Researcher: How does a small protein grip a site that combines an acidic helix, an exposed strand edge and a hydrophobic patch? The target is a biphenyl-2,3-diol 1,2-dioxygenase III-related protein from Pseudomonadota.

Its sequence: MTSALLFQKEGGKAGFMRGALCLYSLDHLVLTVKDLERSLHFYSDILGCPVSRFGKDRFAVLIGQSKINFHQSASPIKPHAANPTCGSADFCLLSHLPMAEIRQFLTARSIPIELGPVVRTGANGTILSVYIRDPDSNLVEIATPNVD

The starting minibinder, 94 residues long: PTIEEVFLRLYREAARELGAGEGMEVRVREVDYLVERGLAPPGERKEPDREDIRVKVYLKRDGKEVELTLNPYMFSREEVKEILKKFIRMNFMQ

Computed backbone of the complex, before any changes:
């Protein structure tokens, strides 16, 4: 039983069941990629994410308390999405940097900014965002809550 | 101290804080990633740029071997320790 519920209703043991799974975090997502080496270069060598490798073909890039796993489109690791498709992802990564430093970082590495800076509503409040593309043309929003 | 020695010390701190170091074989290597990827010949780059430096941390226990790679110049000491903890947890803890 989870403690500290605002309202607590406990029937007899036989008559009560939880009404929710108590989900609390996105642990990871999987990207389907055409060329694993190019994707790892983008996220790790260019964007600076640490890479964790297990075995010959299992890679993840680490982002805070989450990670991105990669499946090659030619041989997706089972189980996988019903339609593992390159370029189908659209997601947001938060940075601790202020927007000026994010833009400087991307410009110095010749990463085109497709849109932004623009103001968006993030899961924890207002963020400033720019949008870029990874090697499979997934839409990658780089955002910061540091709206200074 | 060398980058490899610093990372080995941080690994030991991370493993101790998790209670996870027993039986672990650890190896740390500093590499020039352009040489490693075959984009530059060995021995022609005396002082590679900081952007081209990688640290590889290899952990092995019970036949399972995993590798972490990162640029050591892009993270604080505390960030490296948290990355190492995450790496240990992902691969060796339930």
């Amino acid at each position: 039983m989870t403690s500290a519920l605002l309202f607590q209703k406990e029937g007899g043991k036989a008559g009560f069941m939880r009404g929710a799974l108590c989900l609390y975090s996105l642990d990871h997502l999987v990207l389907t990629v055409k060329d694993l080496e190019r994707s790892l270069h983008f996220y790790s060598d260019i964007l600076g994410c640490p890479v964790s490798r297990f075995g010959k073909d299992r890679f993840a890039v680490l982002i805070g308390q989450s990670k991105i796993n990669f499946h090659q489109s030619a041989s997706p690791i089972k189980p996988h999405a019903a339609n593992p498709t390159c370029g189908s992802a659209d997601f947001c990564l938060l940075s601790h940097l202020p927007m000026a430093e994010i833009r400087q970082f991307l410009t110095a590495r010749s990463i085109p900014i497709e849109l932004g800076p623009v103001v968006r509503t993030g899961a924890n409040g207002t963020i400033l965002s720019v949008y870029i593309r990874d090697p499979d043309s997934n839409l990658v929003e780089i955002a910061t809550p540091n709206v200074d | 101290p060398t980058i490899e020695e610093v990372f080995l010390r941080l690994y030991r701190e991370a493993a101790r804080e998790l209670g996870a170091g027993e039986g672990m074989e650890v190896r740390v290597r500093e590499v020039d990633y352009l040489v490693e990827r075959g984009l530059a010949p060995p021995g022609e780059r005396k002082e590679p740029d900081r952007e081209d430096i990688r640290v590889k941390v290899y952990l092995k226990r019970d036949g399972k071997e995993v590798e972490l790679t990162l640029n050591p110049y892009m993270f604080s000491r505390e960030e490296v320790k948290e990355i190492l903890k995450k790496f240990i947890r992902m691969n060796f803890m339930q």

Modeller: Every structure here is predicted, and every verdict on binding is computed from those structures rather than measured. The binder's third strand pairs with target V51 and R53, its second helix faces target D45, and its third helix covers target P50, S52 and L62.

Researcher: Binder R54, on strand 2, forms a salt bridge with target D45, while E67, on strand 3, pairs backbones with target R53 and rests against it. What do R54->H and E67->W do?

Modeller: Predicted binding is weaker than for the starting design, and no reliable pose emerges. Losing the salt bridge may matter, but either change could be responsible.

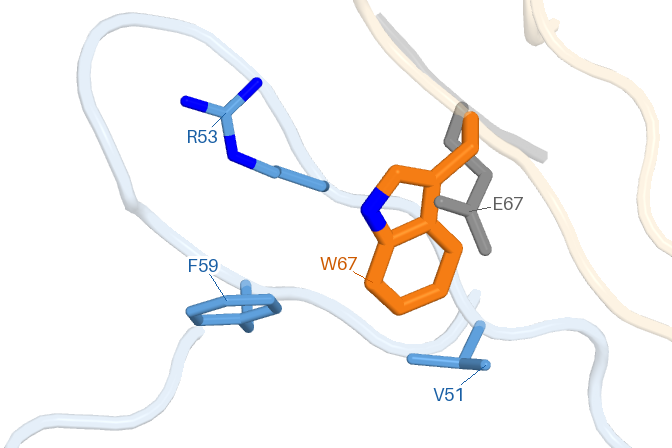
E67->W, with the old side chain gray, the new one orange, and target V51, R53 and F59 blue. Dashes in these pictures mark polar contacts in a single prediction; only those that persist from model to model count as bonds in the text.

Researcher: And F75->I with N91->Q? Loop residue F75 lies against target P50, and N91, on helix 3, grazes target S52.

Modeller: That design is predicted to bind worse, and its placement is uncertain. An aromatic ring may suit the proline better, though this pair cannot establish that.

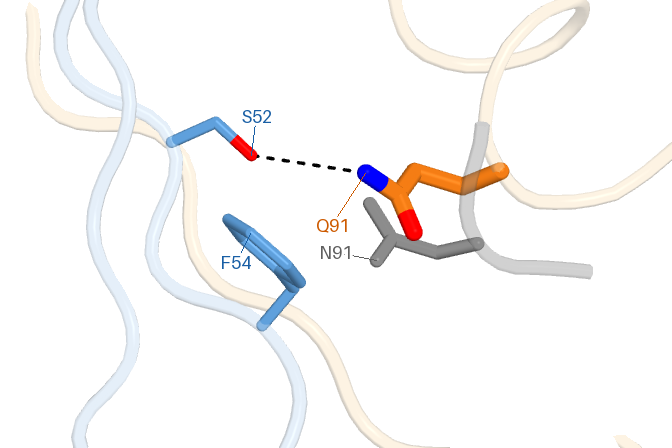
N91->Q beside target S52 and F54.

Researcher: What about R54->N alone, at the salt bridge to target D45?

Modeller: It is predicted to impair binding. The binder has no dependable pose, plausibly because short, neutral asparagine cannot replace arginine's reach and charge.

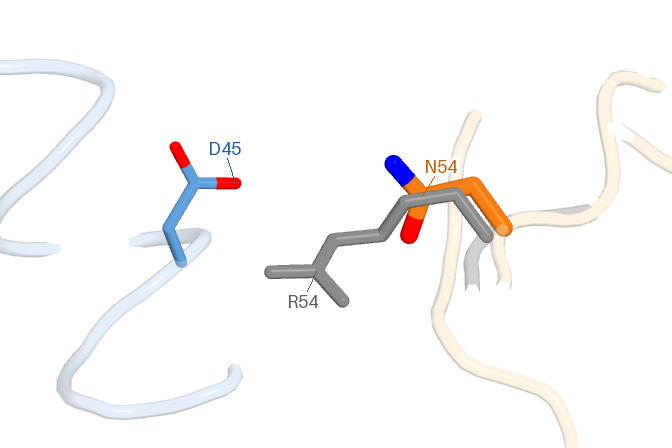
R54->N beside target D45.

Researcher: R37, on helix 2, forms salt bridges with target E37 and D45. Loop residue E51 brushes target R109, as N91 does target S52. How do R37->N, E51->D and N91->A fare?

Modeller: The design is less likely to bind, by the model, so the start remains the current lead. With no settled pose, the missing arginine is only the likeliest suspect.

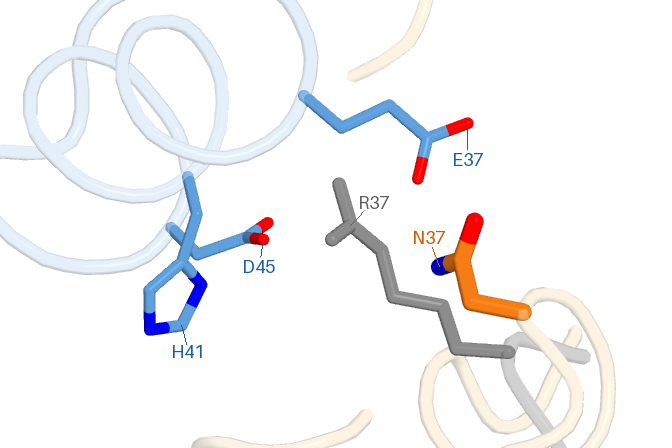
R37->N with target E37, H41 and D45.

Researcher: Loop residue M74 sits against target G48, and F87, on helix 3, against target S52. What follows from M74->R and F87->Q?

Modeller: Predicted binding is stronger, and this becomes the current lead. R74 still touches target G48 and hydrogen-bonds to the backbone of target S44 and D45, despite the like charge of target R109 nearby. Q87 hydrogen-bonds to target S52. Helix 3 gains contact with target F54 but loses packing on target P50 and L62. Either residue's new hydrogen bonding could explain the gain.

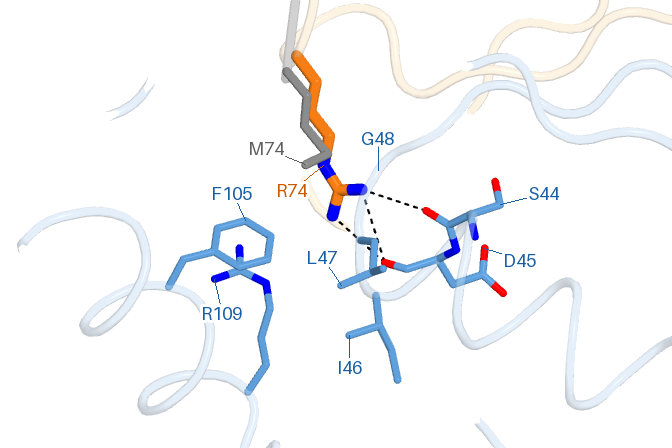
M74->R with target S44, D45, G48 and R109.

Researcher: On helix 3, K86 now hydrogen-bonds to the backbone of target Q65 and S66, and M90 touches target F54 and K67. What of K86->Y with M90->W?

Modeller: Predicted binding is about the same, and neither is kept. Y86 lies against target L62, Q65 and S66, and Q87 reaches target L62, but W90 retains only target K67. Gains and losses may cancel.

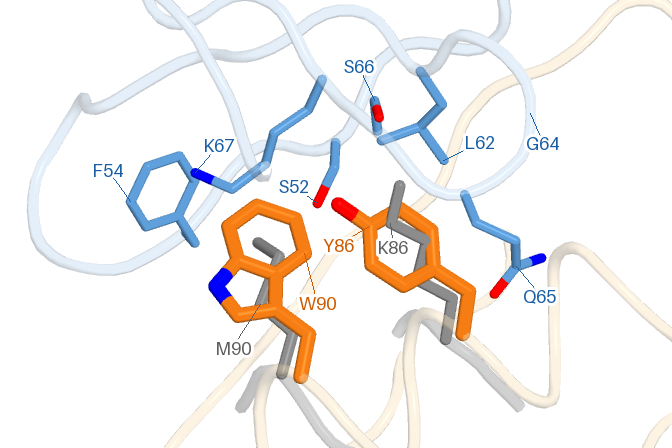
K86->Y and M90->W with target F54, L62, Q65, S66 and K67.

Researcher: E67 now has both backbone pairing and a salt bridge with target R53, while Q87 bonds to target S52. How about E67->L and Q87->Y?

Modeller: The design is far less likely to bind, by the model, which cannot place it reliably. Lost charge pairing, tyrosine's bulk or both may be responsible.

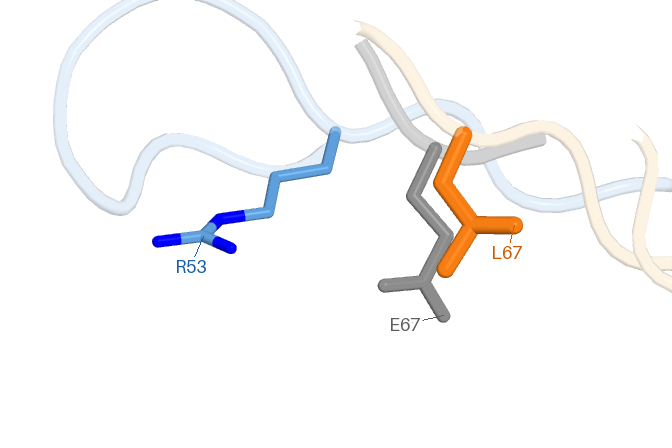
E67->L beside target R53.

Researcher: L70, on strand 3, rests on target P50. What does L70->I do?

Modeller: Predicted binding is essentially unchanged, and leucine stays. Isoleucine touches the same proline, suggesting that either aliphatic shape serves.

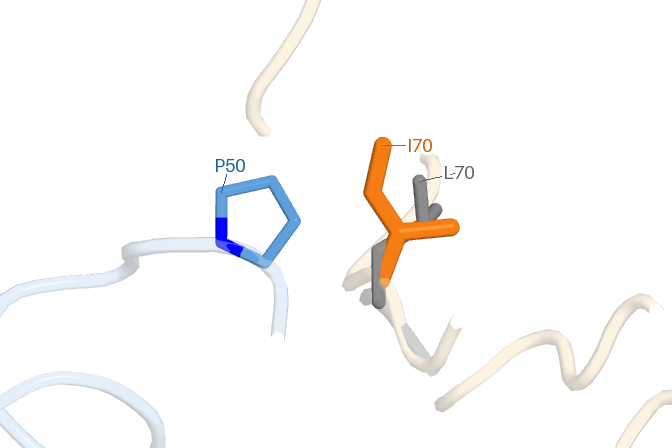
L70->I beside target P50.

Researcher: And K86->F alone, replacing the lysine that bonds to the backbone of target Q65 and S66?

Modeller: It is predicted to improve binding and joins the current lead. F86 covers target L62, G64, Q65 and S66, and binder I83 regains target P50. A ring against the leucine and loop probably buries this surface better than flexible lysine. Tyrosine makes similar contacts, so its hydroxyl or the accompanying W90 may mask a benefit there.

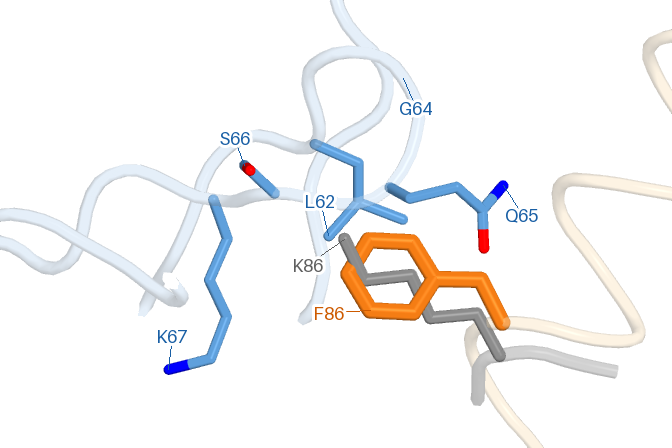
K86->F with target L62, G64, Q65 and S66.

Researcher: T69, on strand 3, pairs backbones with target V51. What happens with T69->F?

Modeller: Predicted binding is much weaker. F69 keeps the backbone bond and adds packing against that valine, but the binder shifts and M90 leaves target F54. Accommodating the ring seems to disturb the wider fit.

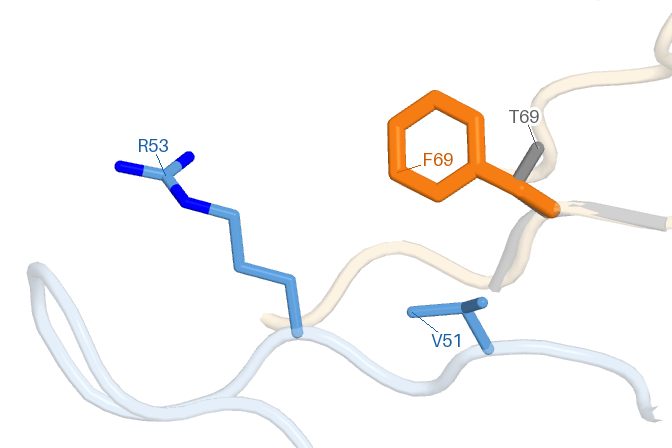
T69->F with target V51 and R53.

Researcher: Its neighbour L68 only skims target P50, V51 and L62. What about L68->Y?

Modeller: That design is predicted to bind far worse, with no trustworthy pose. Leucine's light contacts do not explain this; perhaps there is no room for tyrosine.

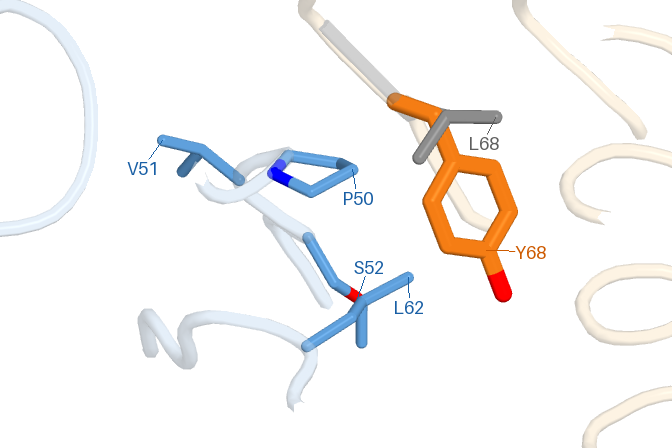
L68->Y with target P50, V51, S52 and L62.

Researcher: How does F75->L fare, where the ring meets target P50?

Modeller: It is predicted to impair binding. L75 makes no lasting contact with the target, suggesting that phenylalanine's reach and flat face matter.

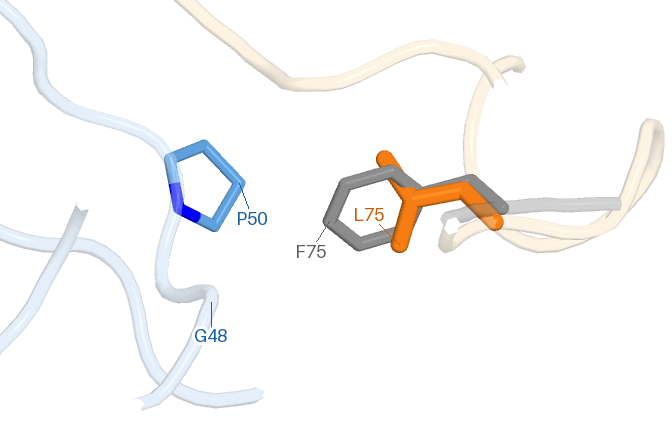
F75->L with target G48 and P50.

Researcher: Y33, on helix 2, touches and hydrogen-bonds to target D45. Loop residue P42 has no consistent target contact. What do Y33->Q and P42->A give?

Modeller: A design more likely to bind, by the model, so both carry forward. Q33 keeps the hydrogen bond without the packing, A42 stays uninvolved, and M90 loses target F54. These contacts do not account for the gain.

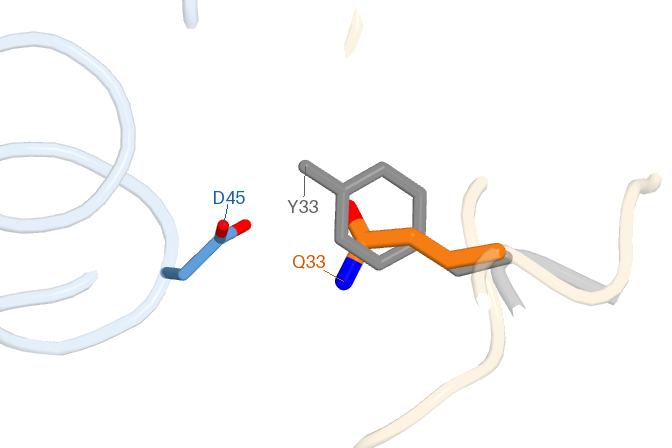
Y33->Q beside target D45.

Researcher: What about R54->E with R89->A? R54 bridges to target D45, and R89, on helix 3, hydrogen-bonds to target Q65.

Modeller: Predicted binding is weaker. E54 puts a negative charge near target D45, and A89 loses touch with the target. Both repulsion and the missing bonds could contribute.

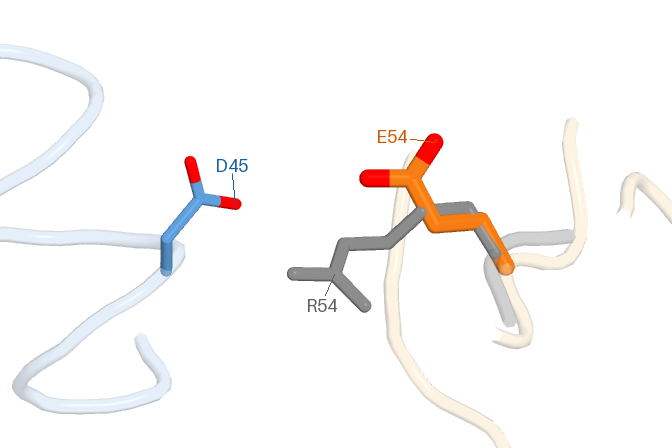
R54->E beside target D45.

Researcher: E67 pairs with target R53 through backbone and charge, and F86 covers target L62 and G64 to S66. How do E67->K and F86->S fare?

Modeller: Together they are predicted to impair binding. K67 keeps only the backbone bond, and S86 makes no stable contact. I83 and R89 also lose their target partners. A new bridge from E51 to target R109 and M90's return to target F54 apparently cannot compensate.

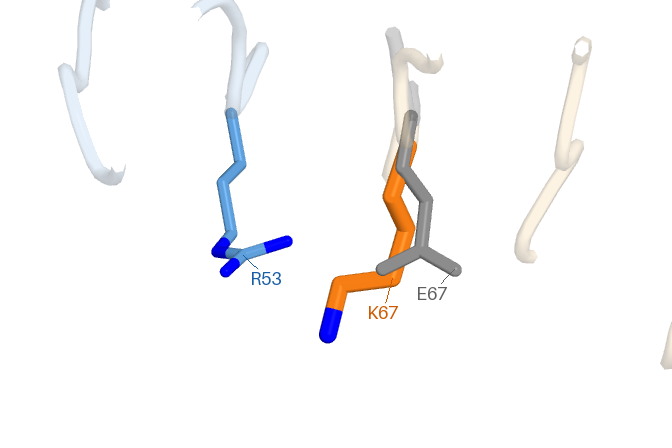
E67->K beside target R53.

Researcher: And P1->M, V6->E and Q87->E? Terminal P1 and V6, on helix 1, lack regular target contacts, while Q87 hydrogen-bonds to target S52.

Modeller: This design is predicted to bind better and becomes the current lead. E87 keeps the serine bond, while M1 and E6 remain off the interface. A carboxylate may accept that bond more strongly, but no single change can take the credit.

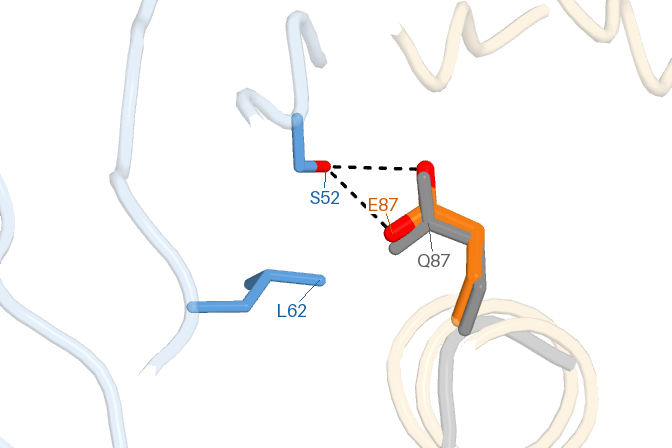
Q87->E with target S52 and L62.

Researcher: L70 and F75 both lean on target P50. What comes of L70->F with F75->W?

Modeller: Predicted binding is weaker. Both rings still touch the proline, so the contacts offer no clear cause, though crowding is possible.

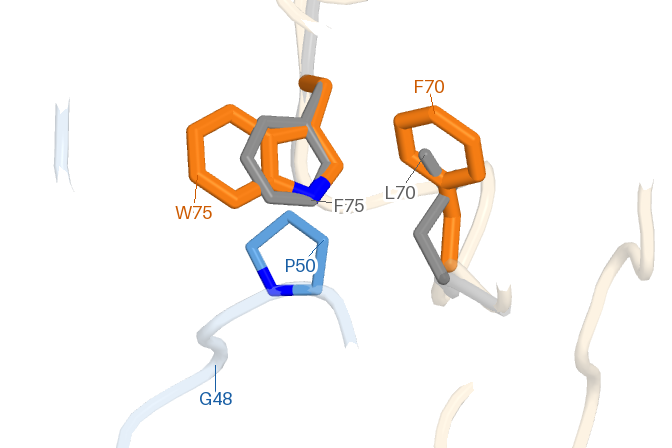
L70->F and F75->W with target G48 and P50.

Researcher: Q33 now only grazes target D45, and E87 bonds to target S52. What about Q33->N and E87->H?

Modeller: Predicted binding stays about level, so neither is kept. N33 hydrogen-bonds to target D45, and H87 both bonds to and rests on target S52. R37 gains target H41, and M90 gains target S52. Extra contacts need not mean stronger predicted binding.

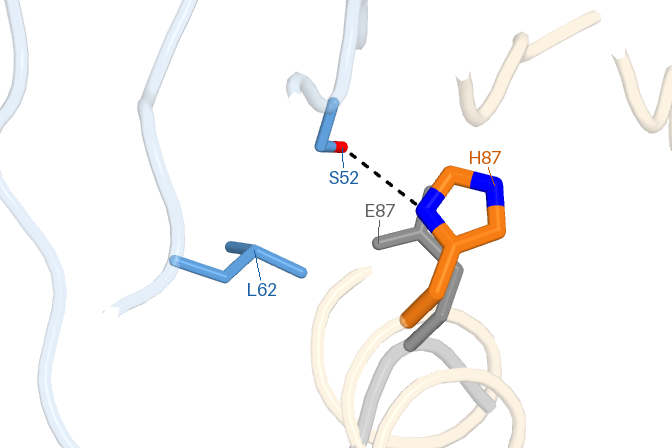
E87->H with target S52 and L62.

Researcher: Which design is best overall?

Modeller: The one carrying P1->M, V6->E, Y33->Q, P42->A, M74->R, K86->F and F87->E. It is predicted to bind far better than the start, with a confidently modelled interface.

Its sequence: MTIEEEFLRLYREAARELGAGEGMEVRVREVDQLVERGLAPAGERKEPDREDIRVKVYLKRDGKEVELTLNPYRFSREEVKEILKFEIRMNFMQ

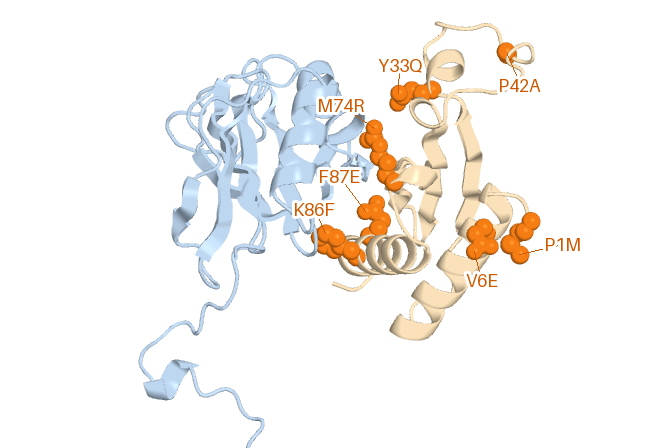
The final complex, with the target pale blue, the binder pale orange and side chains that differ from the start as orange spheres.

Researcher: What does this target want from a binder?

Modeller: The predictions favor backbone pairing from binder E67 and T69 to target R53 and V51, with E67 adding a salt bridge and V66 resting on target F54. Around target D45 they favor arginines: R37 and R54 for charge pairing, and R74 for backbone hydrogen bonds. Of these arginines, only R54 is tested alone.

They also favor covering target P50 with F75 and aliphatic side chains at binder positions 70 and 83, and covering target L62 and its adjoining loop with F86. A polar residue at binder position 87 serves target S52, while R89 and M90 meet target Q65 and K67.

The predictions argue against removing or reversing the paired charges, shrinking F75 or F86, enlarging L70 and F75 together, and placing bulky rings at binder positions 68 or 69.